The target is a polymerase nucleotidyl transferase domain-containing protein.

Target sequence: MKFSGLPIGLDELIAIARAFKREYKEVFDIVIYGSTMLGKENPNDFDFMVILKRGKETDRFEIAFEFKQRLLDLGFPHEKLDVKAIALEDLFDPNYLATPGIIVGGFSLTKEKPIHELMNGEGYSLFKIIVSGLSRNERNKFSFALKGRDGRSGILKDLGGIFLAPWVVLIPVENTYRFKEFLDHWKVKYEVYLTYGTKLSITPPIL

Starting nanobody, numbered sequentially along the chain: EVQLVESGGGVVQPGGSLRLSCVASRIGYRLNAVAWYRQTPGNQRDWLATISKSRYEYYADSVKGRFTVSRDNAKNTVYLQMNSLRPEDTALYYCRDNIYDYWGQGTLVTVSS

Computed backbone of the complex, before any changes:
């Protein structure tokens, strides 16, 4: 997996994160998340979360500051770089607003995997598409561009998306911004939800 | 406008050592964080090691323990010391300045029995 717009290679970033974890024993993981991980071509920010084993005994501000300094020293631009730290238990506190972005769209640098894969699940952006502002002809053209026709693929198949219902689709989380750009081009309004899940359904016998 | 210039490549026997150097082509350009890469024909460049401006060192697992990156800021030079060389280390070696994405032309290292 390659992340567009990073100032350094992913392998290099992983090595930096692992070296930092070895130096600071209180570190559980370091996660990159935000628009970079959602597929934005020119991300405005690089967002990192240092996840600590326990928060009580560690100055979270100091740890985040130290990791930020490592990244600045290696070529990350200061104005785009956002580094924070939380304790592991706080990640699972529903009052932390960053948790869905980390769980669904985050990538563990120390484990070299998307967080949702480490949790044995799939990360999607659920789009609820609002077509009320389109004429009937516009809706037909949009539907063909979305789903394809006559054996041609549309944007949904090209991005690995799943049709759930009329105007409701799942997009693999890494293609979120590519799909947003498609919808914006068509001037279609939408709602987006970060979702985590796994398909547990097995076709049961009809009784 | 700035290019990096690698030197120190050559032919060496397995188990041997080489020291590569990386400098900037422009007088007055100060190297930032410098990364070393290598490339074999038909393959992507592989990251090997990085030294930050503050002298933090980072290594790919494939070379950890055998390669050492260092810098002399007074000479504005970054080095890659390669020990215990193996035939699979044969490649074109590049340095890169991470901030401005400046690369060198490469220096060839050949490890042959």

All structures and outcomes here are computed rather than measured, and real binding may differ.

The first round makes the mutation I99T in the binder's CDR3, where Ile99 rests against the target's Gly75. Scoring I99T suggests better binding to the target. The smaller, more polar Thr99 only grazes Gly75, so the contacts do not explain the gain. The mutation is carried forward.

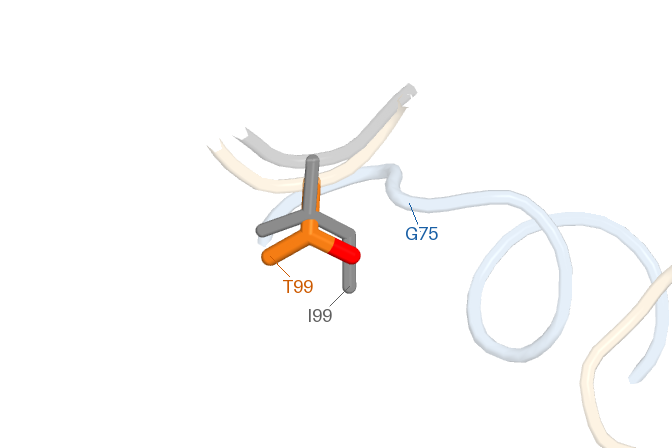
I99T beside the target's Gly75, with the old side chain in gray, the new one in orange and target residues in blue. Each close-up shows one of several predicted models, with close polar atoms joined by dashes; only those that persist from model to model count as bonds in the text.

Y56R replaces a CDR2 tyrosine that lies against the target's Arg70 and hydrogen bonds to it. Set against the best design so far, the variant is predicted to bind far less well. It cannot be placed reliably on the target, perhaps because the new arginine brings positive charge close to Arg70.

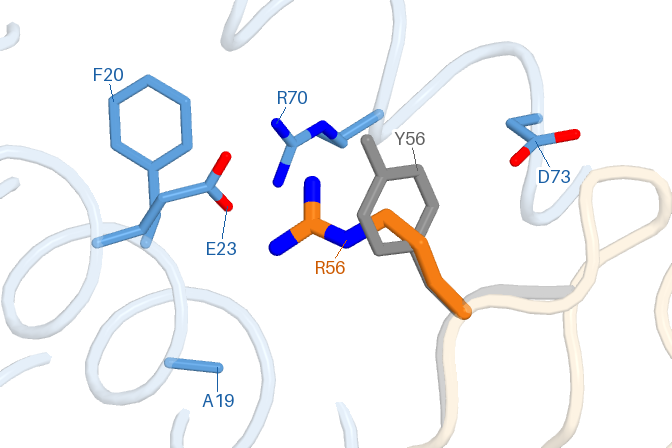
Y56R, overlaid on the earlier pose, with the target's Glu23, Arg70 and Asp73.

The next round combines T50G, R96G and T99L. The binder's Thr50 hydrogen bonds to the target's Glu12, Arg96 bonds to the backbone of the target's Pro7, and Thr99 skims Gly75. Adding these mutations should make binding much weaker. No dependable pose emerges. Glycine cannot replace either side-chain hydrogen bond, though no single change can be blamed.

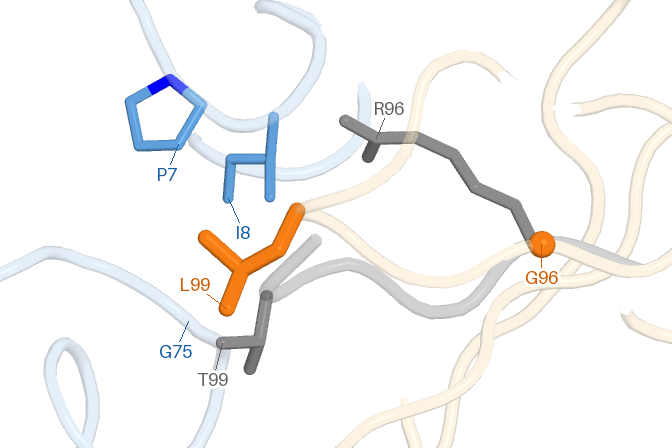
T99L and R96G, overlaid on the earlier pose, with the target's Pro7, Ile8 and Gly75.

A35G, Y58F and R96G alter the binder's Ala35, at the fringe of the target's Glu12; Tyr58, which covers the target's Ile16, Ala19 and Leu74; and Arg96, the partner of Pro7. The modeling suggests that the combination greatly loosens binding. Its placement is uncertain. The loss of Arg96, shared with the previous round, is one possible cause.

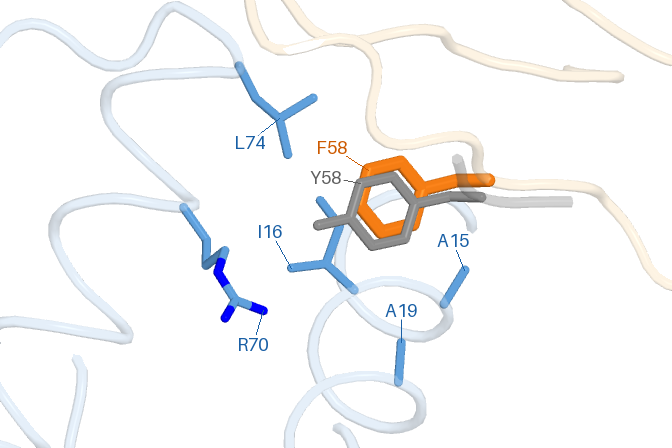
Y58F with the target's Ile16, Ala19, Arg70 and Leu74.

S54N, Y58S and R96A come next. In CDR2, Ser54 hydrogen bonds to the target's Asp73 and Tyr58 covers the hydrophobic patch around Ile16, while Arg96 in CDR3 holds the target's backbone. The variant is expected to bind much worse and has no well-defined pose. Serine and alanine are probably too short to stand in for tyrosine and arginine.

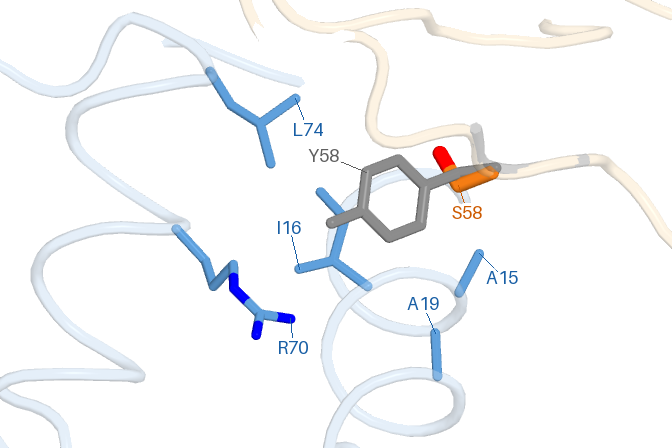
Y58S, overlaid on the earlier pose, with the target's Ile16, Ala19 and Leu74.

Another round joins A33G, R96P and T99S. Ala33 in CDR1 sits against the target's Leu74, while Arg96 and Thr99 meet the target's Pro7 and Gly75. Scoring suggests far poorer binding. Gly33 only brushes Asp73 and Leu74, and neither Pro96 nor Ser99 keeps a lasting contact. The binder also loses Lys53's backbone bond to Asp73 and Tyr58's contact with Leu74, so the disturbance seems to spread into CDR2.

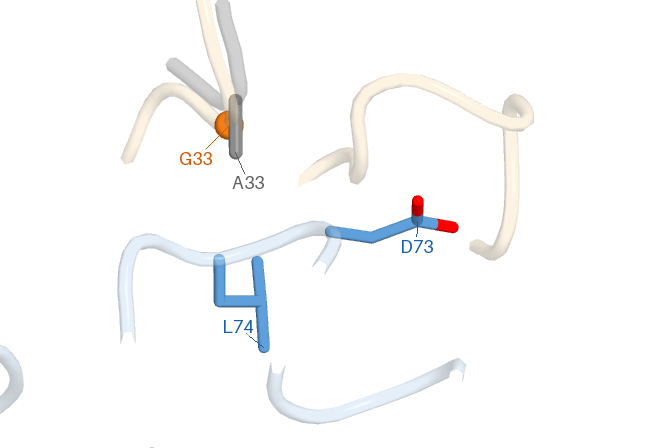
A33G with the target's Asp73 and Leu74.

A33N, K53Y and R96L change the binder's alanine against Leu74, its lysine whose backbone bonds to Asp73, and its arginine at Pro7. Compared with the best design so far, predicted binding is greatly inferior. The model finds no convincing arrangement. A polar amide may suit the target's leucine poorly, and Leu96 has no side-chain donor for the backbone of Pro7.

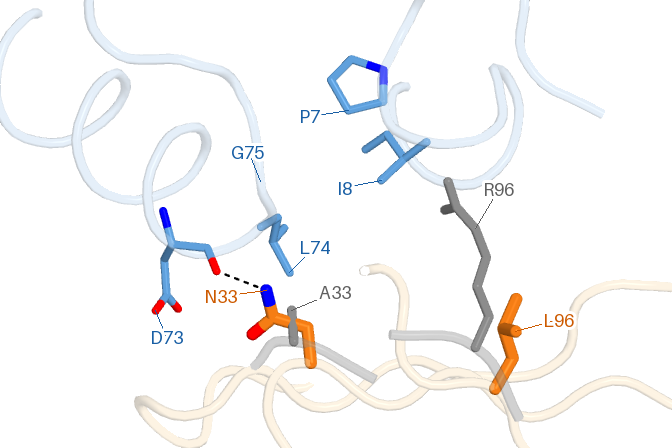
A33N and R96L with the target's Pro7, Ile8, Asp73 and Leu74.

Y58H alone changes the CDR2 ring that spans the target's Ile16, Ala19 and Leu74. The mutation should make binding much weaker. His58 retains only Ile16, and the binder's Tyr56 loses its hydrogen bond to Arg70. A smaller, more polar ring probably covers this hydrophobic surface too poorly.

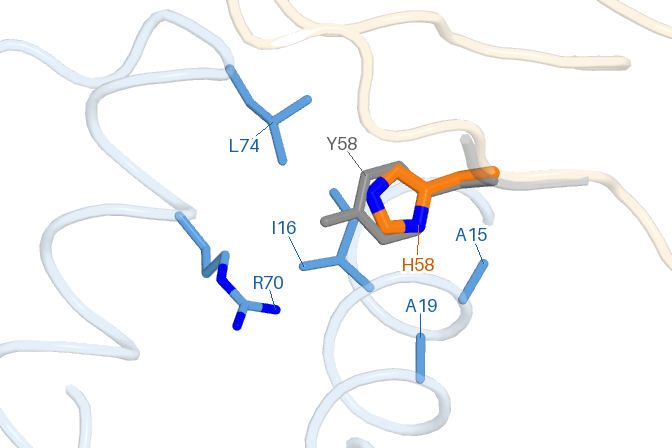
Y58H with the target's Ile16, Ala19, Arg70 and Leu74.

Y58F, now by itself, removes just the hydroxyl from the same tyrosine over Ile16, Ala19 and Leu74. The modeled complex suggests that it loosens binding, though less than histidine does. Phe58 keeps those hydrophobic contacts, which may explain the milder cost, but the bond from the binder's Tyr56 to Arg70 again disappears. The hydroxyl may help position that neighbor.

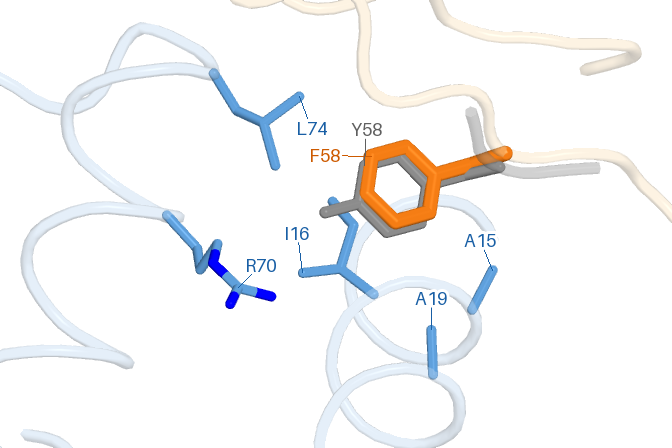
Y58F with the target's Ala15, Ile16, Ala19, Arg70 and Leu74.

T50N, Y56Q and R96V replace binder side chains that hydrogen bond to the target's Glu12, Arg70 and Pro7, respectively. The variant is predicted to bind far worse, and its pose is unresolved. The amides can form hydrogen bonds but may have the wrong reach, and valine's side chain can form none.

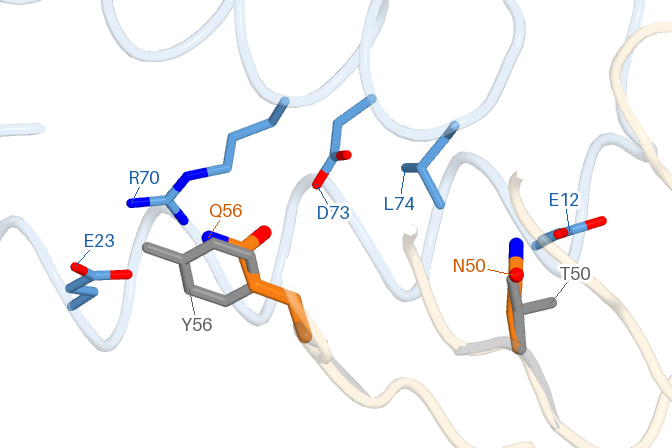
T50N and Y56Q, overlaid on the earlier pose, with the target's Glu12 and Arg70.

The following round brings S52Y, S54A and T99I. Both CDR2 serines hydrogen bond to the target's Asp73, Ser52 also touches Leu74, and Thr99 lies lightly by Gly75. Scoring suggests much poorer binding, with no trustworthy pose. Ile99 is compatible with the starting complex, so suspicion falls mainly on the serine replacements: tyrosine may crowd Asp73, and alanine offers it no hydroxyl.

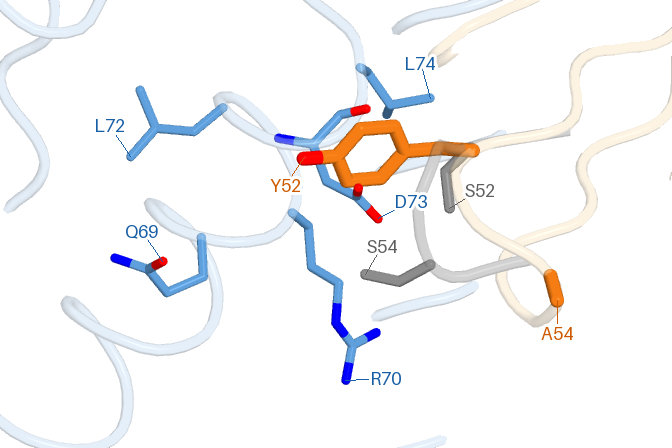
S52Y and S54A, overlaid on the earlier pose, with the target's Asp73 and Leu74.

A33V, T50N and Y56E alter the binder residues facing the target's Leu74, Glu12 and Arg70, respectively. Next to the best design so far, computed binding is far inferior. The complex does not settle into a clear pose. Glutamate could in principle pair with Arg70, but any such benefit seems outweighed by the lost ring or the other changes.

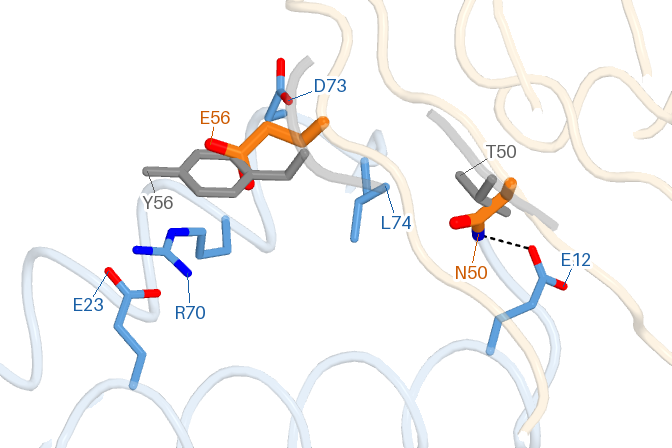
Y56E and T50N with the target's Glu12, Glu23, Arg70 and Leu74.

Y58M, T99R and D101N are tried together. The binder's Tyr58 covers the hydrophobic patch, Thr99 just reaches Gly75, and Asp101 in CDR3 has no lasting target contact. Adding these mutations should make binding tighter, and all three are carried forward.

Met58 fits against the target's Glu12, Ala15, Ile16 and Leu74. Arg99 lies along Gly75 and Pro77 and forms a salt bridge with Glu79, while Asn101 stays out of contact. Elsewhere in the binder, framework Tyr37 gains a hydrogen bond to Glu12, Lys53 now bonds to Asp73 backbone to backbone, and Ser52 leaves Leu74. Tyr56 trades its Arg70 bond for contact with Ile16, so that bond is evidently dispensable here. Methionine's flexible fit and the new charge pair are plausible contributors, but neither is tested alone.

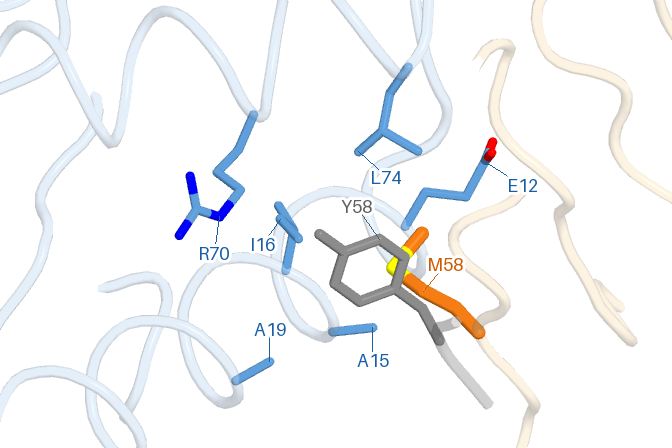
Y58M with the target's Glu12, Ala15, Ile16 and Leu74.

On this new background, A35Y, S52H and Y56F change the binder's alanine near Glu12, its serine bonded to Asp73 and its tyrosine against Ile16. The modeling suggests that they loosen binding greatly. No reliable pose is found. Rings in place of the small Ala35 and Ser52 may simply lack room.

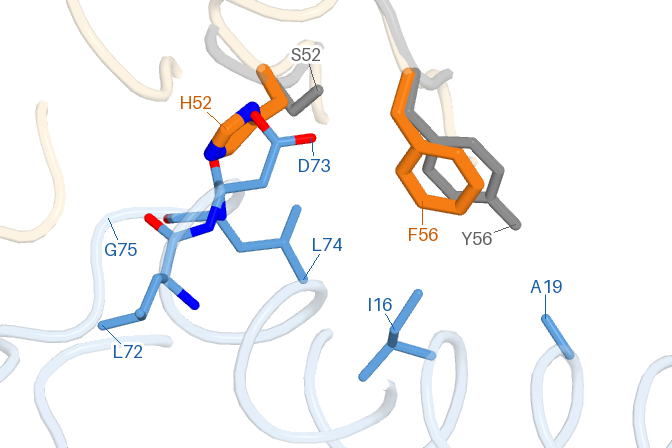
S52H and Y56F, overlaid on the earlier pose, with the target's Ile16, Asp73 and Leu74.

N32L replaces a CDR1 asparagine in faint contact with the target's Asp73, Leu74 and Gly75. The variant is expected to bind worse. Leu32 makes no persistent contact, and the backbone bond between the binder's Lys53 and Asp73 is lost. The asparagine may help hold the neighboring loop in place.

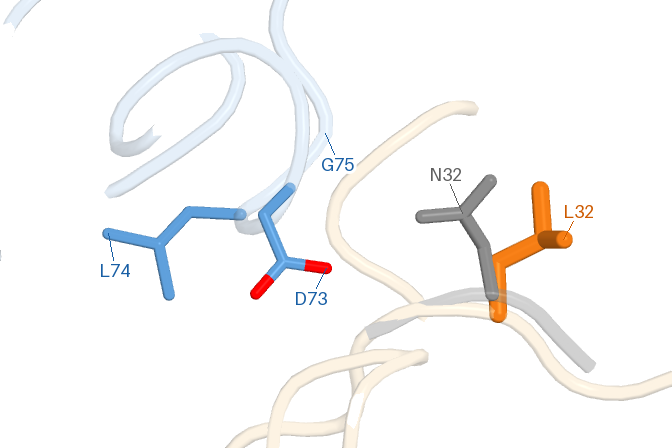
N32L with the target's Asp73, Leu74 and Gly75.

N98S shortens a CDR3 residue that touches the target's Ile8 and hydrogen bonds to Glu12 and the backbone of Leu74. Scoring N98S suggests far poorer binding. Ser98 keeps only the Leu74 bond and the pose shifts, with the binder's Met58 leaving Glu12 and Arg99 leaving Gly75 and Pro77. Serine appears too short to bridge the target's helix and loop as asparagine does.

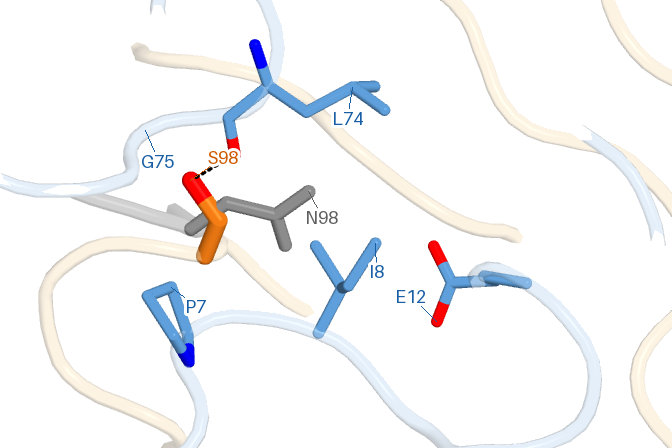
N98S with the target's Ile8, Glu12 and Leu74.

K53N changes the CDR2 residue whose backbone bonds to that of the target's Asp73. Set against the best design so far, its predicted binding is about the same. Asn53 keeps the bond, probably because it does not involve the side chain. Lys53 is retained.

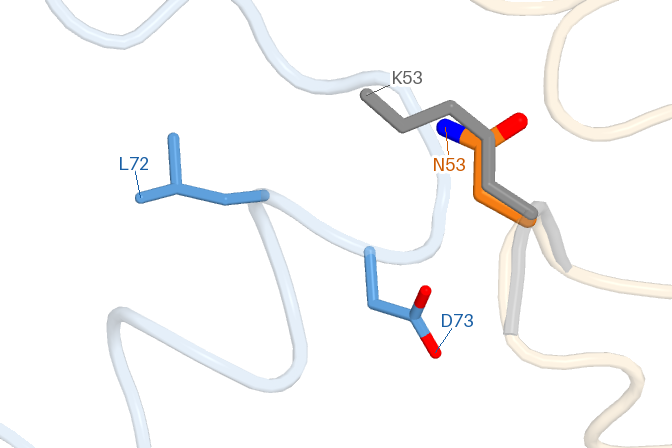
K53N with the target's Leu72 and Asp73.

The best design overall differs from the start by Y58M, I99R and D101N. It has a confidently modeled interface and is predicted to bind far better than the starting nanobody.

Final sequence: EVQLVESGGGVVQPGGSLRLSCVASRIGYRLNAVAWYRQTPGNQRDWLATISKSRYEMYADSVKGRFTVSRDNAKNTVYLQMNSLRPEDTALYYCRDNRYNYWGQGTLVTVSS

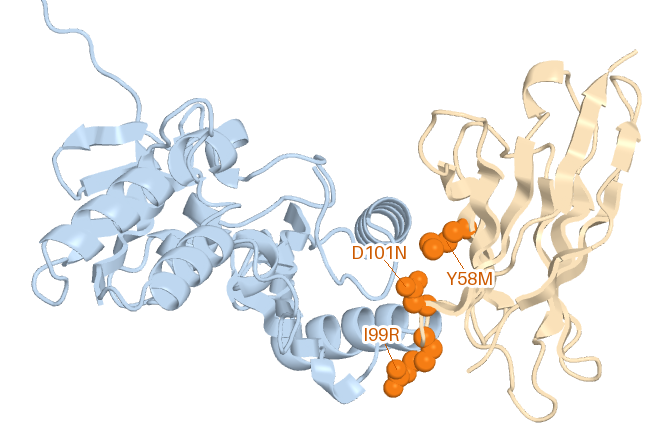
The final complex, with the target in pale blue, the binder in pale orange and the side chains that differ from the start as orange spheres.

The predictions favor a binder that combines hydrophobic cover with well-placed polar groups. The target's Ala15, Ile16 and Leu74 are covered by the binder's Ala33, framework Trp47, Tyr56 and Met58. Position 58 suits a sizable, largely nonpolar side chain, with methionine in the best combination. The target's Glu12 takes hydrogen bonds from the binder's Tyr37, Thr50 and Asn98, and Asp73 from the small hydroxyls of Ser52 and Ser54 and the backbone at position 53, where asparagine serves as well as lysine. In CDR3, the long, positive Arg96 and Arg99 reach the target's Pro7 backbone and Glu79.

The clearest changes to avoid, each unfavorable by itself in the predictions, are arginine at 56, histidine or phenylalanine at 58, serine at 98 and leucine at 32. Replacing Arg96 or Thr50, or adding bulk at 52, also looks risky, although these changes are seen only in company with others.